Single-residue edits to a nanobody designed against a Megasphaera excisionase

Target, the excisionase or one domain of it: MANIPDIKVKIVYDSMPELITVPELAKKLKTSQGFVHKLIQLKMLPAINFGRYPRVSKFKLNEFLEYYEGKDLVALVKAAERNTDNENKD

Starting binder, a nanobody of 118 residues: EVQLVESGGGVVQPGRSLRLSCAASGFDILLFFMHWVRQAPGKGLEWIGNINPILSTDYNPSLKSLVTISRDDSTNTLYLQMNSLRAEDTAIYYCARPRQGGDELAYWGKGTLVTVSS

In silico complex, binder last:
Amino acid sequence: MANIPDIKVKIVYDSMPELITVPELAKKLKTSQGFVHKLIQLKMLPAINFGRYPRVSKFKLNEFLEYYEGKDLVALVKAAERNTDNENKD
Amino acid sequence: EVQLVESGGGVVQPGRSLRLSCAASGFDILLFFMHWVRQAPGKGLEWIGNINPILSTDYNPSLKSLVTISRDDSTNTLYLQMNSLRAEDTAIYYCARPRQGGDELAYWGKGTLVTVSS
């Protein structure tokens, strides 16, 4: 006899994802809001769009930080901007 | 110059697995959402999935259990692993990327043909 209840599954669910704004991201990354906007516009930092106001989940921010550890983000952004410039000439 | 070259297609028996490659040049693959798309004979394009710059993947729900997308940044190569192939998986398989920061696929390879046949 045992109801195998679903009672504890909900505990994981109280860990609601924190959505982080551009100003908060800039503070956390110790950089400008402009640079954060570039990361999002270039789709290097995945975001959820609420109209014109992007939000980044805490989970995605952690993946971003882990993936880009040891990489030169400024150089990568410049490379991405060059891609944009080249594409606009097409 | 942006180029995408798919390889690894061919004739394969049903139930087998196959890994396709997409060699990219003229850009860094890690800066883009990279996509796989297929087209069966006489059909429209069917999106398979993508991998984003930070290695998160997203798949067509109907194919999710059968496919895996990965990439190797050191060789600038995108991969599609396909398992348990069926006759309906016969198609030309394309890798594609959008414009930087865009959503619409703008650059395509020429495709590689996969034929699943007894």
């Amino acid at each position: 006899m045992a109801n195998i209840p679903d009672i504890k599954v909900k505990i994981v669910y109280d860990s609601m994802p924190e959505l982080i704004t551009v100003p908060e991201l800039a503070k956390k990354l110790k950089t400008s809001q402009g640079f954060v906007h570039k990361l999002i516009q270039l789709k290097m930092l995945p975001a959820i769009n609420f109209g014109r106001y992007p939000r980044v989940s805490k989970f995605k921010l952690n993946e971003f930080l882990e993936y880009y550890e040891g990489k030169d983000l400024v150089a990568l952004v410049k490379a991405a901007e060059r891609n944009t410039d080249n594409e606009n000439k097409d | 110059e942006v180029q995408l070259v798919e390889s690894g297609g061919g004739v394969v028996q049903p139930g087998r697995s196959l890994r396709l490659s997409c060699a990219a040049s003229g850009f860094d693959i890690l800066l883009f959402f990279m996509h796989w798309v297929r087209q069966a004979p006489g059909k429209g394009l069917e999106w398979i999935g993508n991998i984003n710059p930070i290695l998160s993947t997203d798949y067509n729900p109907s194919l999710k259990s059968l496919v895996t997308i990965s990439r190797d940044d050191s060789t600038n190569t995108l991969y599609l692993q396909m398992n348990s192939l069926r006759a309906e998986d016969t198609a030309i398989y394309y890798c594609a990327r959008p414009r930087q920061g865009g959503d619409e696929l703008a650059y395509w390879g020429k495709g590689t043909l996969v034929t699943v046949s007894s």

The modelled site was mostly helical. The binder's CDR1 loop lay against target Lys43, Met44 and the helical surface from Leu76 to Asn83. CDR2 met a largely hydrophobic patch around target Pro46, Phe64, Tyr67 and Tyr68, while CDR3 made polar contacts with target Leu42, Lys43, Asn83 and Glu87. Residues are numbered sequentially along each chain, without an antibody scheme.

All structures and outcomes described here were computed, not measured. Each mutant was made from, and compared with, the best design so far, called the parent sequence.

Mutant 1. Binder isoleucine 54 was changed to methionine. This CDR2 residue had rested against target Pro46, Glu63, Phe64, Tyr67 and Tyr68. With the edit, predicted association with the target seemed to hold, and the parent sequence was retained. Met54 kept the proline and aromatic contacts but lost Glu63. Binder Ser56 also lost its hydrogen bond to that glutamate, and binder Pro53 its contact with target Met44. A flexible hydrophobic chain apparently covered the patch well enough to offset these losses.

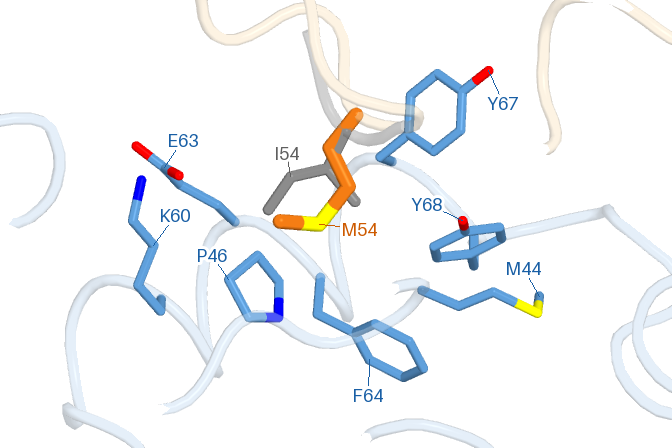
Isoleucine 54 (gray) to methionine (orange), with target residues in blue, including Pro46, Glu63, Phe64, Tyr67 and Tyr68. The close-ups each come from a single predicted structure, whose polar contacts are dashed; some don't hold up in repeat predictions, and the text doesn't count them.

Mutant 2. Binder isoleucine 54, seated on the same patch, was changed to valine. The valine variant was predicted to bind worse and was dropped. It could not be placed reliably on the target, so its contacts were unknown. Valine is smaller than isoleucine or methionine and may have filled the space against the aromatic rings less completely.

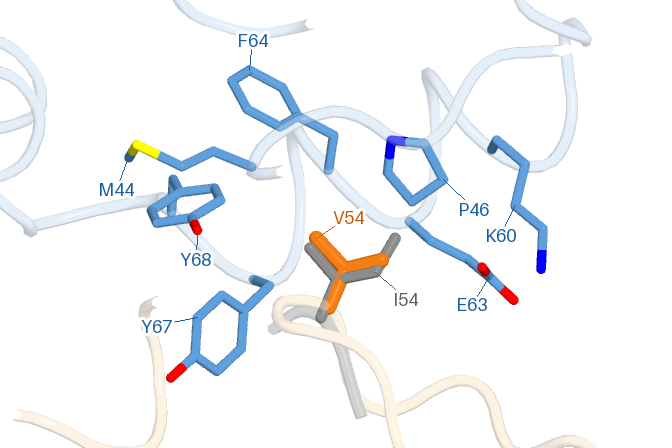
Isoleucine 54 to valine, with target Pro46, Phe64, Tyr67 and Tyr68.

Mutant 3. In CDR3, binder aspartate 103, which had formed a salt bridge with target Lys43, was changed to lysine. This binder fell far short of the parent sequence in predicted binding and was discarded. No dependable bound arrangement emerged. The charge reversal probably replaced attraction to Lys43 with repulsion.

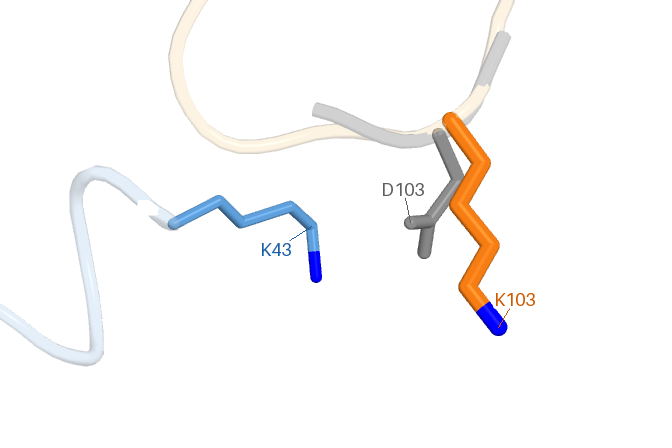
Aspartate 103 to lysine, overlaid on the parent's pose, with target Lys43.

Mutant 4. Binder glutamine 100 was changed to valine. The CDR3 glutamine had touched target Leu42, Ala80 and Asn83 and hydrogen-bonded to Asn83 and the Leu42 backbone, while its own backbone bonded to target Glu87. The prediction left the parent sequence as much the better binder, and it was kept. The mutant's position on the target was uncertain. A short, nonpolar valine presumably lacked both the reach and the hydrogen-bonding amide of glutamine.

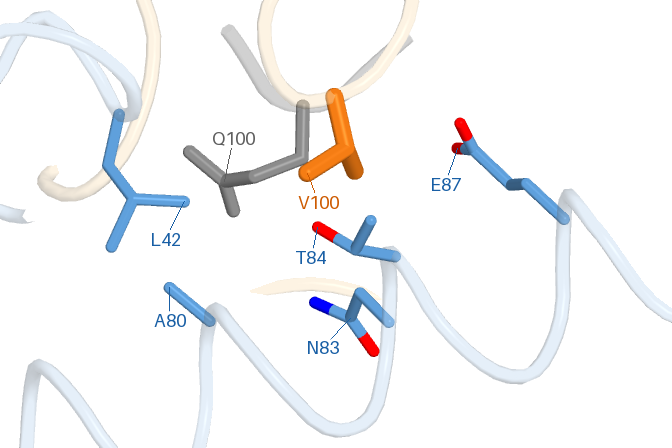
Glutamine 100 to valine, with target Leu42, Ala80, Asn83, Thr84 and Glu87.

Mutant 5. Binder arginine 99 was changed to isoleucine. This CDR3 arginine had lain against target Glu87 and hydrogen-bonded to its backbone. With isoleucine, modelled association seemed to deteriorate sharply, and the edit was rejected. The complex was too uncertain to interpret, but a branched hydrocarbon would likely suit this acidic neighbour less than a long, positively charged side chain.

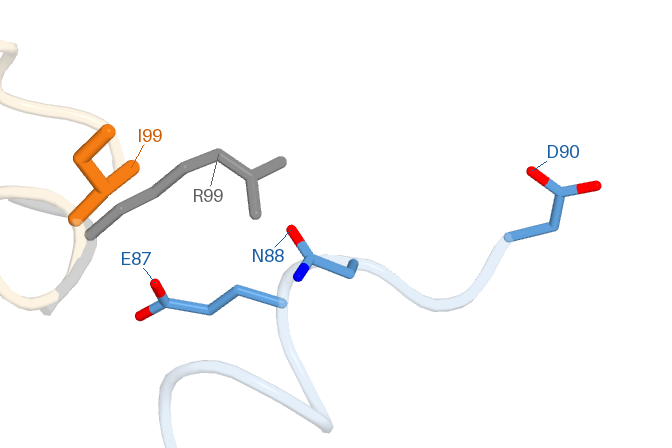
Arginine 99 to isoleucine, with target Glu87, Asn88 and Asp90.

Mutant 6. Binder glycine 102, a CDR3 residue that only grazed target Lys43, was changed to tyrosine. The variant brought neither gain nor loss in predicted binding, so the parent sequence stood. Tyr102 likewise made only marginal contact with Lys43, suggesting that there was room for the ring but little for it to engage.

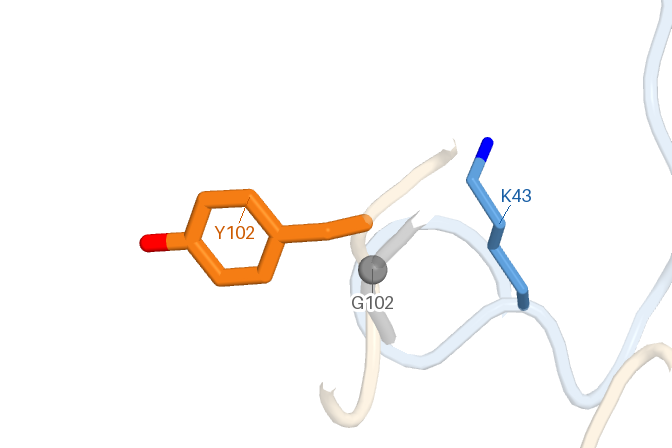
Glycine 102 to tyrosine, with target Lys43.

Mutant 7. Binder glutamine 100, the hydrogen-bonded link between target Leu42 and Asn83, was changed to tryptophan. This binder was computed to underperform the parent sequence by a wide margin and was set aside. It had no well-defined placement. Since neither a small nor a large hydrophobic residue could substitute, the position probably depended on glutamine's particular shape and polar groups.

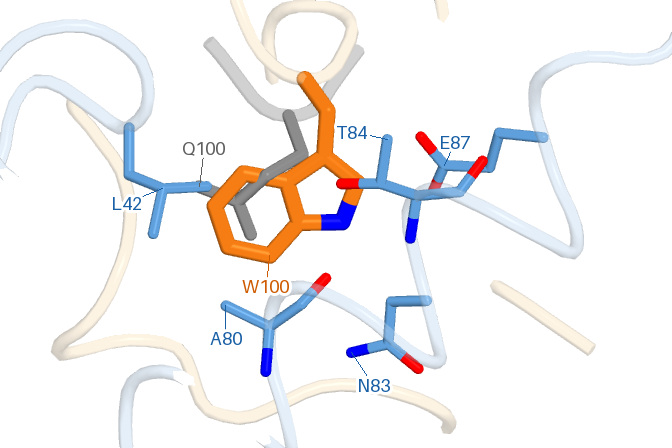
Glutamine 100 to tryptophan, with target Leu42, Ala80, Asn83, Thr84 and Glu87.

Mutant 8. In CDR2, binder serine 56, hydrogen-bonded to target Lys60 and Glu63, was changed to threonine. The mutant was predicted roughly to match the parent sequence and did not replace it. Thr56 bonded to the same partners. The shared hydroxyl seemed to do the work, with the extra methyl group contributing little.

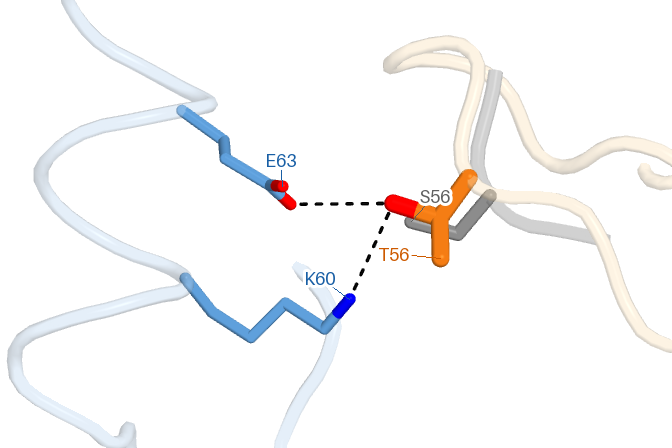
Serine 56 to threonine, with target Lys60 and Glu63.

Mutant 9. In CDR1, binder phenylalanine 33, which had leaned on target Lys43, was changed to tyrosine. With this edit, predicted association seemed to improve greatly, and the mutant became the parent sequence. Tyr33 still lay against Lys43 with no new hydrogen bond, so the contacts did not explain the gain. Possibly a hydroxyl-bearing ring better suited the polar surroundings of the lysine.

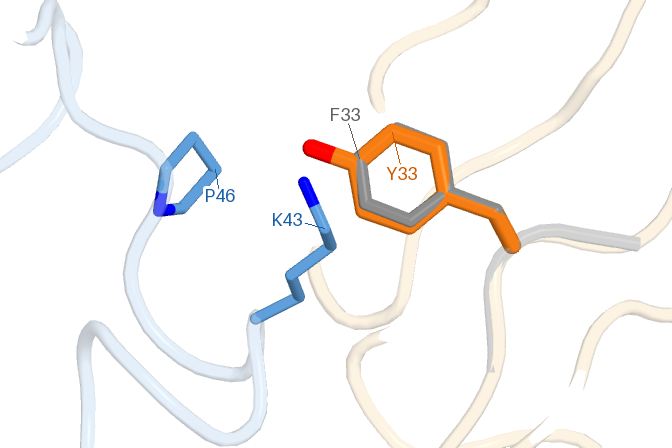
Phenylalanine 33 to tyrosine, with target Lys43 and Pro46.

Mutant 10. Binder leucine 55, a CDR2 residue in contact with target Tyr67, was changed to glycine. The variant was expected to bind worse than the Tyr33 parent sequence and was dropped. Gly55 made no consistent contact with the target, and binder Ile54 also lost touch with Tyr67. The leucine may have both covered that ring and steadied the loop, which glycine would leave more flexible.

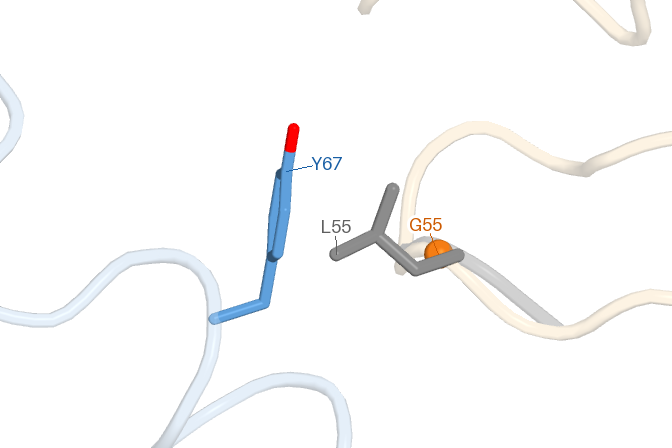
Leucine 55 to glycine, with target Tyr67.

Mutant 11. Binder isoleucine 54, which had spanned target Pro46, Glu63, Phe64, Tyr67 and Tyr68, was changed to threonine. In predicted binding, this mutant trailed far behind the parent sequence, and it was not kept. Thr54 reached only the tyrosines, and binder Pro53 no longer met target Met44. Alongside the methionine and valine results, this suggested that the patch needed sufficient hydrophobic bulk, which a short, polar threonine could not supply.

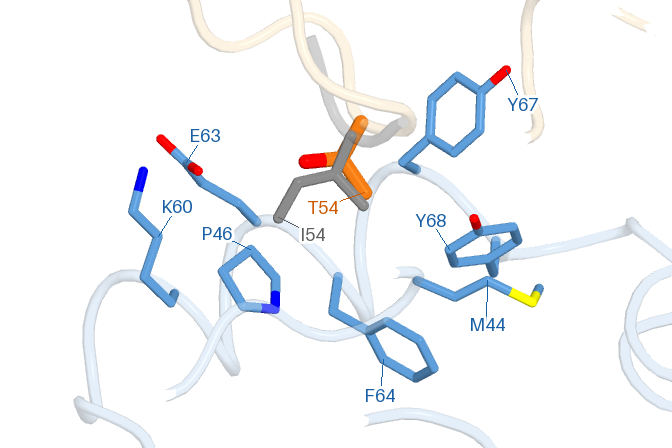
Isoleucine 54 to threonine, with target Met44, Pro46, Phe64, Tyr67 and Tyr68.

Mutant 12. Binder glycine 101 was changed to phenylalanine. This CDR3 glycine had lightly brushed target Gln41, Leu42 and Lys43. The parent sequence remained by far the better predicted binder and was retained. Modelling gave no trustworthy complex for the mutant. The ring may have crowded the nearby target residues, or CDR3 may have needed a backbone conformation that glycine adopts most easily.

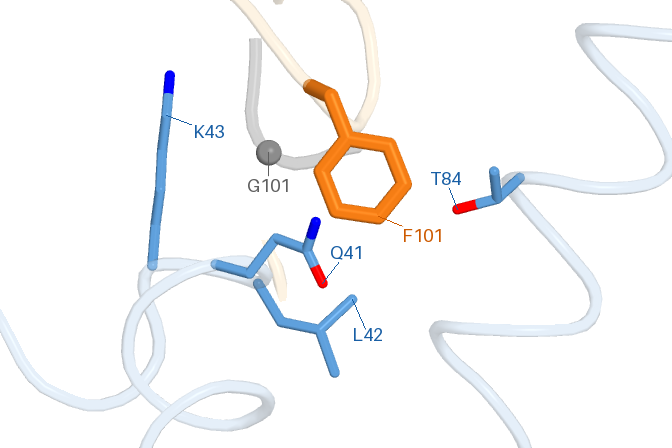
Glycine 101 to phenylalanine, with target Gln41, Leu42, Lys43 and Thr84.

Mutant 13. Binder leucine 30, a CDR1 residue in contact with target Leu76, was changed to glycine. With glycine, computed association seemed to improve, and the edit joined Tyr33 in the parent sequence. Gly30 had no persistent target partner, so the contacts did not account for the result. Removing the side chain may have let CDR1 settle with less strain.

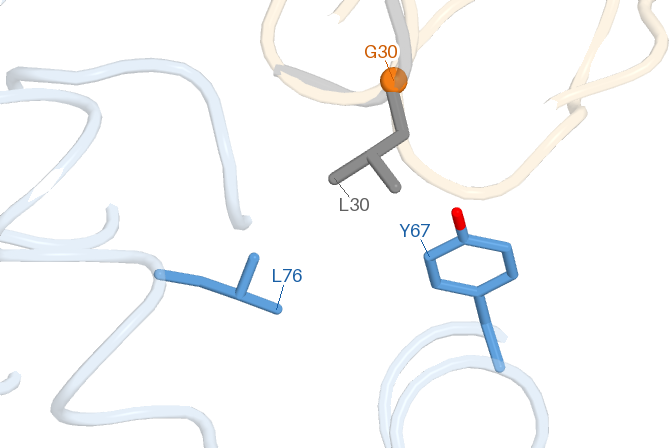
Leucine 30 to glycine, with target Tyr67 and Leu76.

Mutant 14. In CDR3, binder arginine 97, the salt-bridge partner of target Glu87, was changed to serine. The serine variant was predicted to bind far worse and was rejected. Its binding geometry remained unresolved. Serine is neutral and much shorter than arginine, making loss of the charge pair the likely cause.

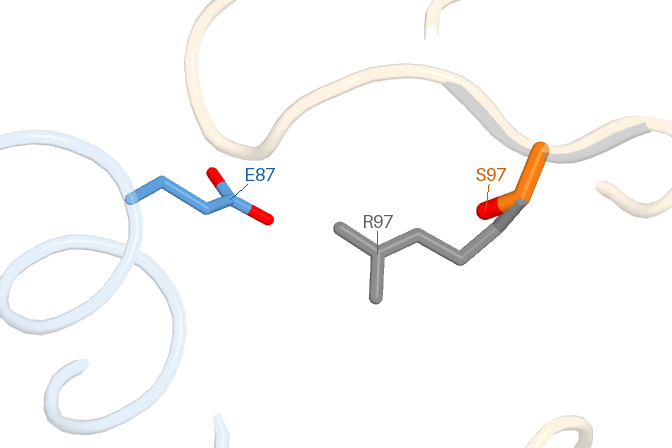
Arginine 97 to serine, overlaid on the parent's pose, with target Glu87.

Mutant 15. Binder aspartate 103, paired by charge with target Lys43, was changed to tyrosine. This binder underperformed the parent sequence in the prediction and was not carried forward. Tyr103 rested against Lys43, and the backbone of binder Gly101 gained a hydrogen bond to that lysine, but these apparently did not make up for the salt bridge. Together with the larger penalty for lysine, the result pointed to a preference for negative charge here.

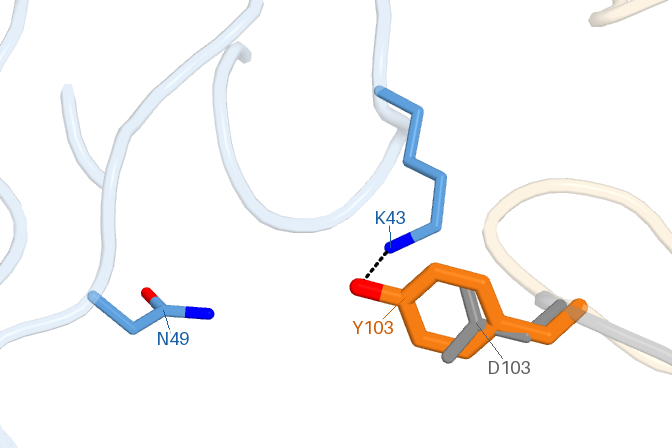
Aspartate 103 to tyrosine, with target Lys43 and Asn49.

Mutant 16. Binder serine 56, which had hydrogen-bonded to target Lys60 and Glu63, was changed to asparagine. The parent sequence was predicted to be much the stronger binder and stayed in place. No reliable contacts could be assigned to the mutant. Given that threonine had been tolerated, the site probably favored a hydroxyl close to the backbone, a geometry that the longer amide could not reproduce.

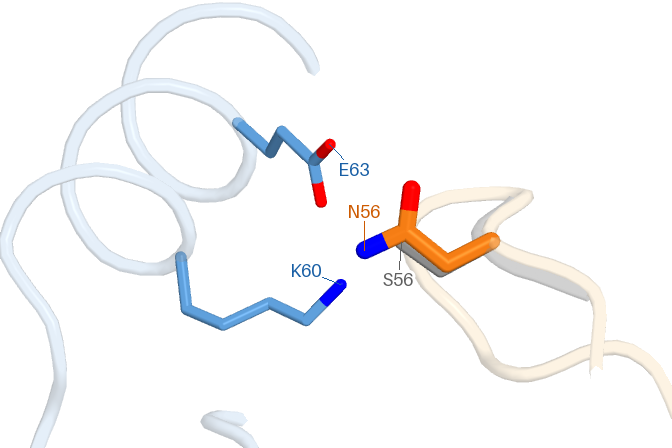
Serine 56 to asparagine, overlaid on the parent's pose, with target Lys60 and Glu63.

Mutant 17. In CDR1, binder phenylalanine 32, which had sat against target Asn83, was changed to serine. With this edit, predicted association seemed to weaken greatly, and the mutant was discarded. Ser32 made no lasting target contact. In addition, binder Arg99 lost its hydrogen bond to the target Glu87 backbone, and binder Gln100 its packing against target Leu42. The ring may therefore have helped to position CDR3 as well as touching the target.

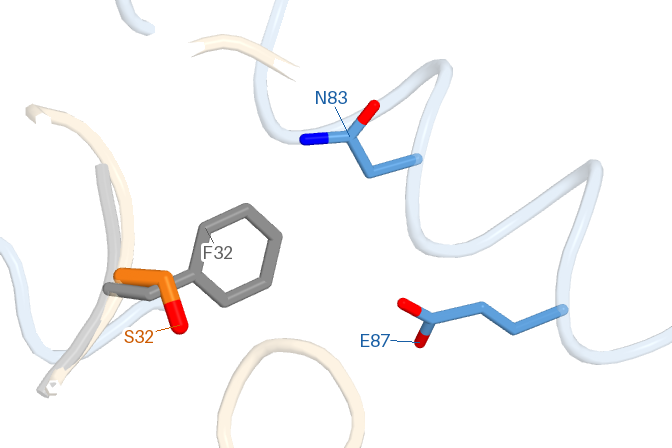
Phenylalanine 32 to serine, with target Asn83 and Glu87.

Mutant 18. Binder arginine 99, which had lain along target Glu87 and bonded to its backbone, was changed to lysine. The variant showed no clear gain or loss in predicted binding, leaving the parent sequence unchanged. Lys99 still touched Glu87 but lacked the hydrogen bond. In view of the isoleucine result, length and positive charge probably mattered more than that bond.

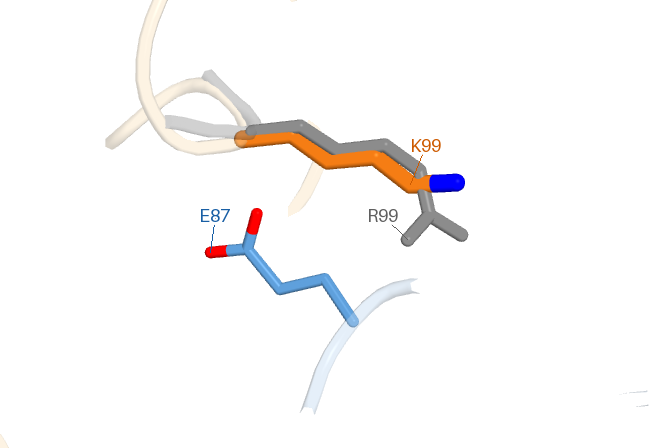
Arginine 99 to lysine, with target Glu87.

The best design overall carried two edits, phenylalanine 33 to tyrosine and leucine 30 to glycine: EVQLVESGGGVVQPGRSLRLSCAASGFDIGLFYMHWVRQAPGKGLEWIGNINPILSTDYNPSLKSLVTISRDDSTNTLYLQMNSLRAEDTAIYYCARPRQGGDELAYWGKGTLVTVSS

It was predicted to bind far better than the starting design, with moderate confidence in the modelled interface. Most starting contacts persisted, although binder position 30 no longer touched target Leu76, and binder Tyr107 hydrogen-bonded to target Asp90 instead of resting on Glu87.

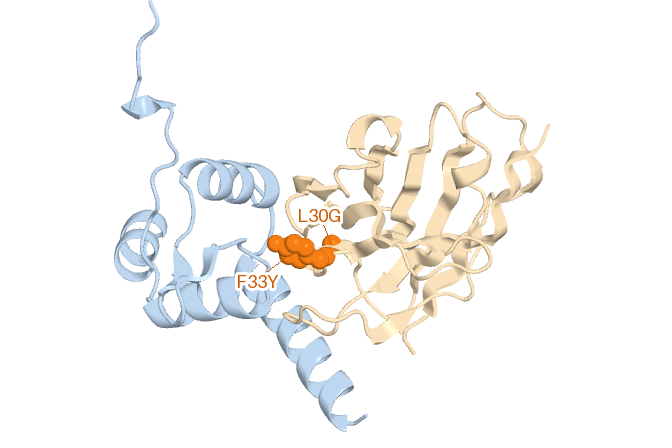
The final complex, with the target pale blue, the binder pale orange and the edited side chains as orange spheres.

Overall, the predictions favored hydrophobic cover of the patch around target Tyr67, combined with closely matched polar partners elsewhere. In the binder's CDR2, this meant isoleucine or methionine at 54, leucine at 55, and serine or threonine at 56. In CDR1, they favored phenylalanine at 32, tyrosine at 33 and glycine over leucine at 30. In CDR3, they favored Asp103 opposite target Lys43, Arg97 and a long basic residue at 99 beside target Glu87, and Gln100 between target Leu42 and Asn83. Binder Leu31, Pro53, Tyr107 and the framework residues Arg71 and Asp73 also made contacts, but their importance was untested.

The binder changes that the predictions disfavored were smaller side chains at 32, 54 or 55, asparagine at 56, hydrophobic replacements at 100, and loss of the charge at 97, 99 or 103. An aromatic ring was tolerated in place of binder Gly102 but strongly disfavored in place of Gly101.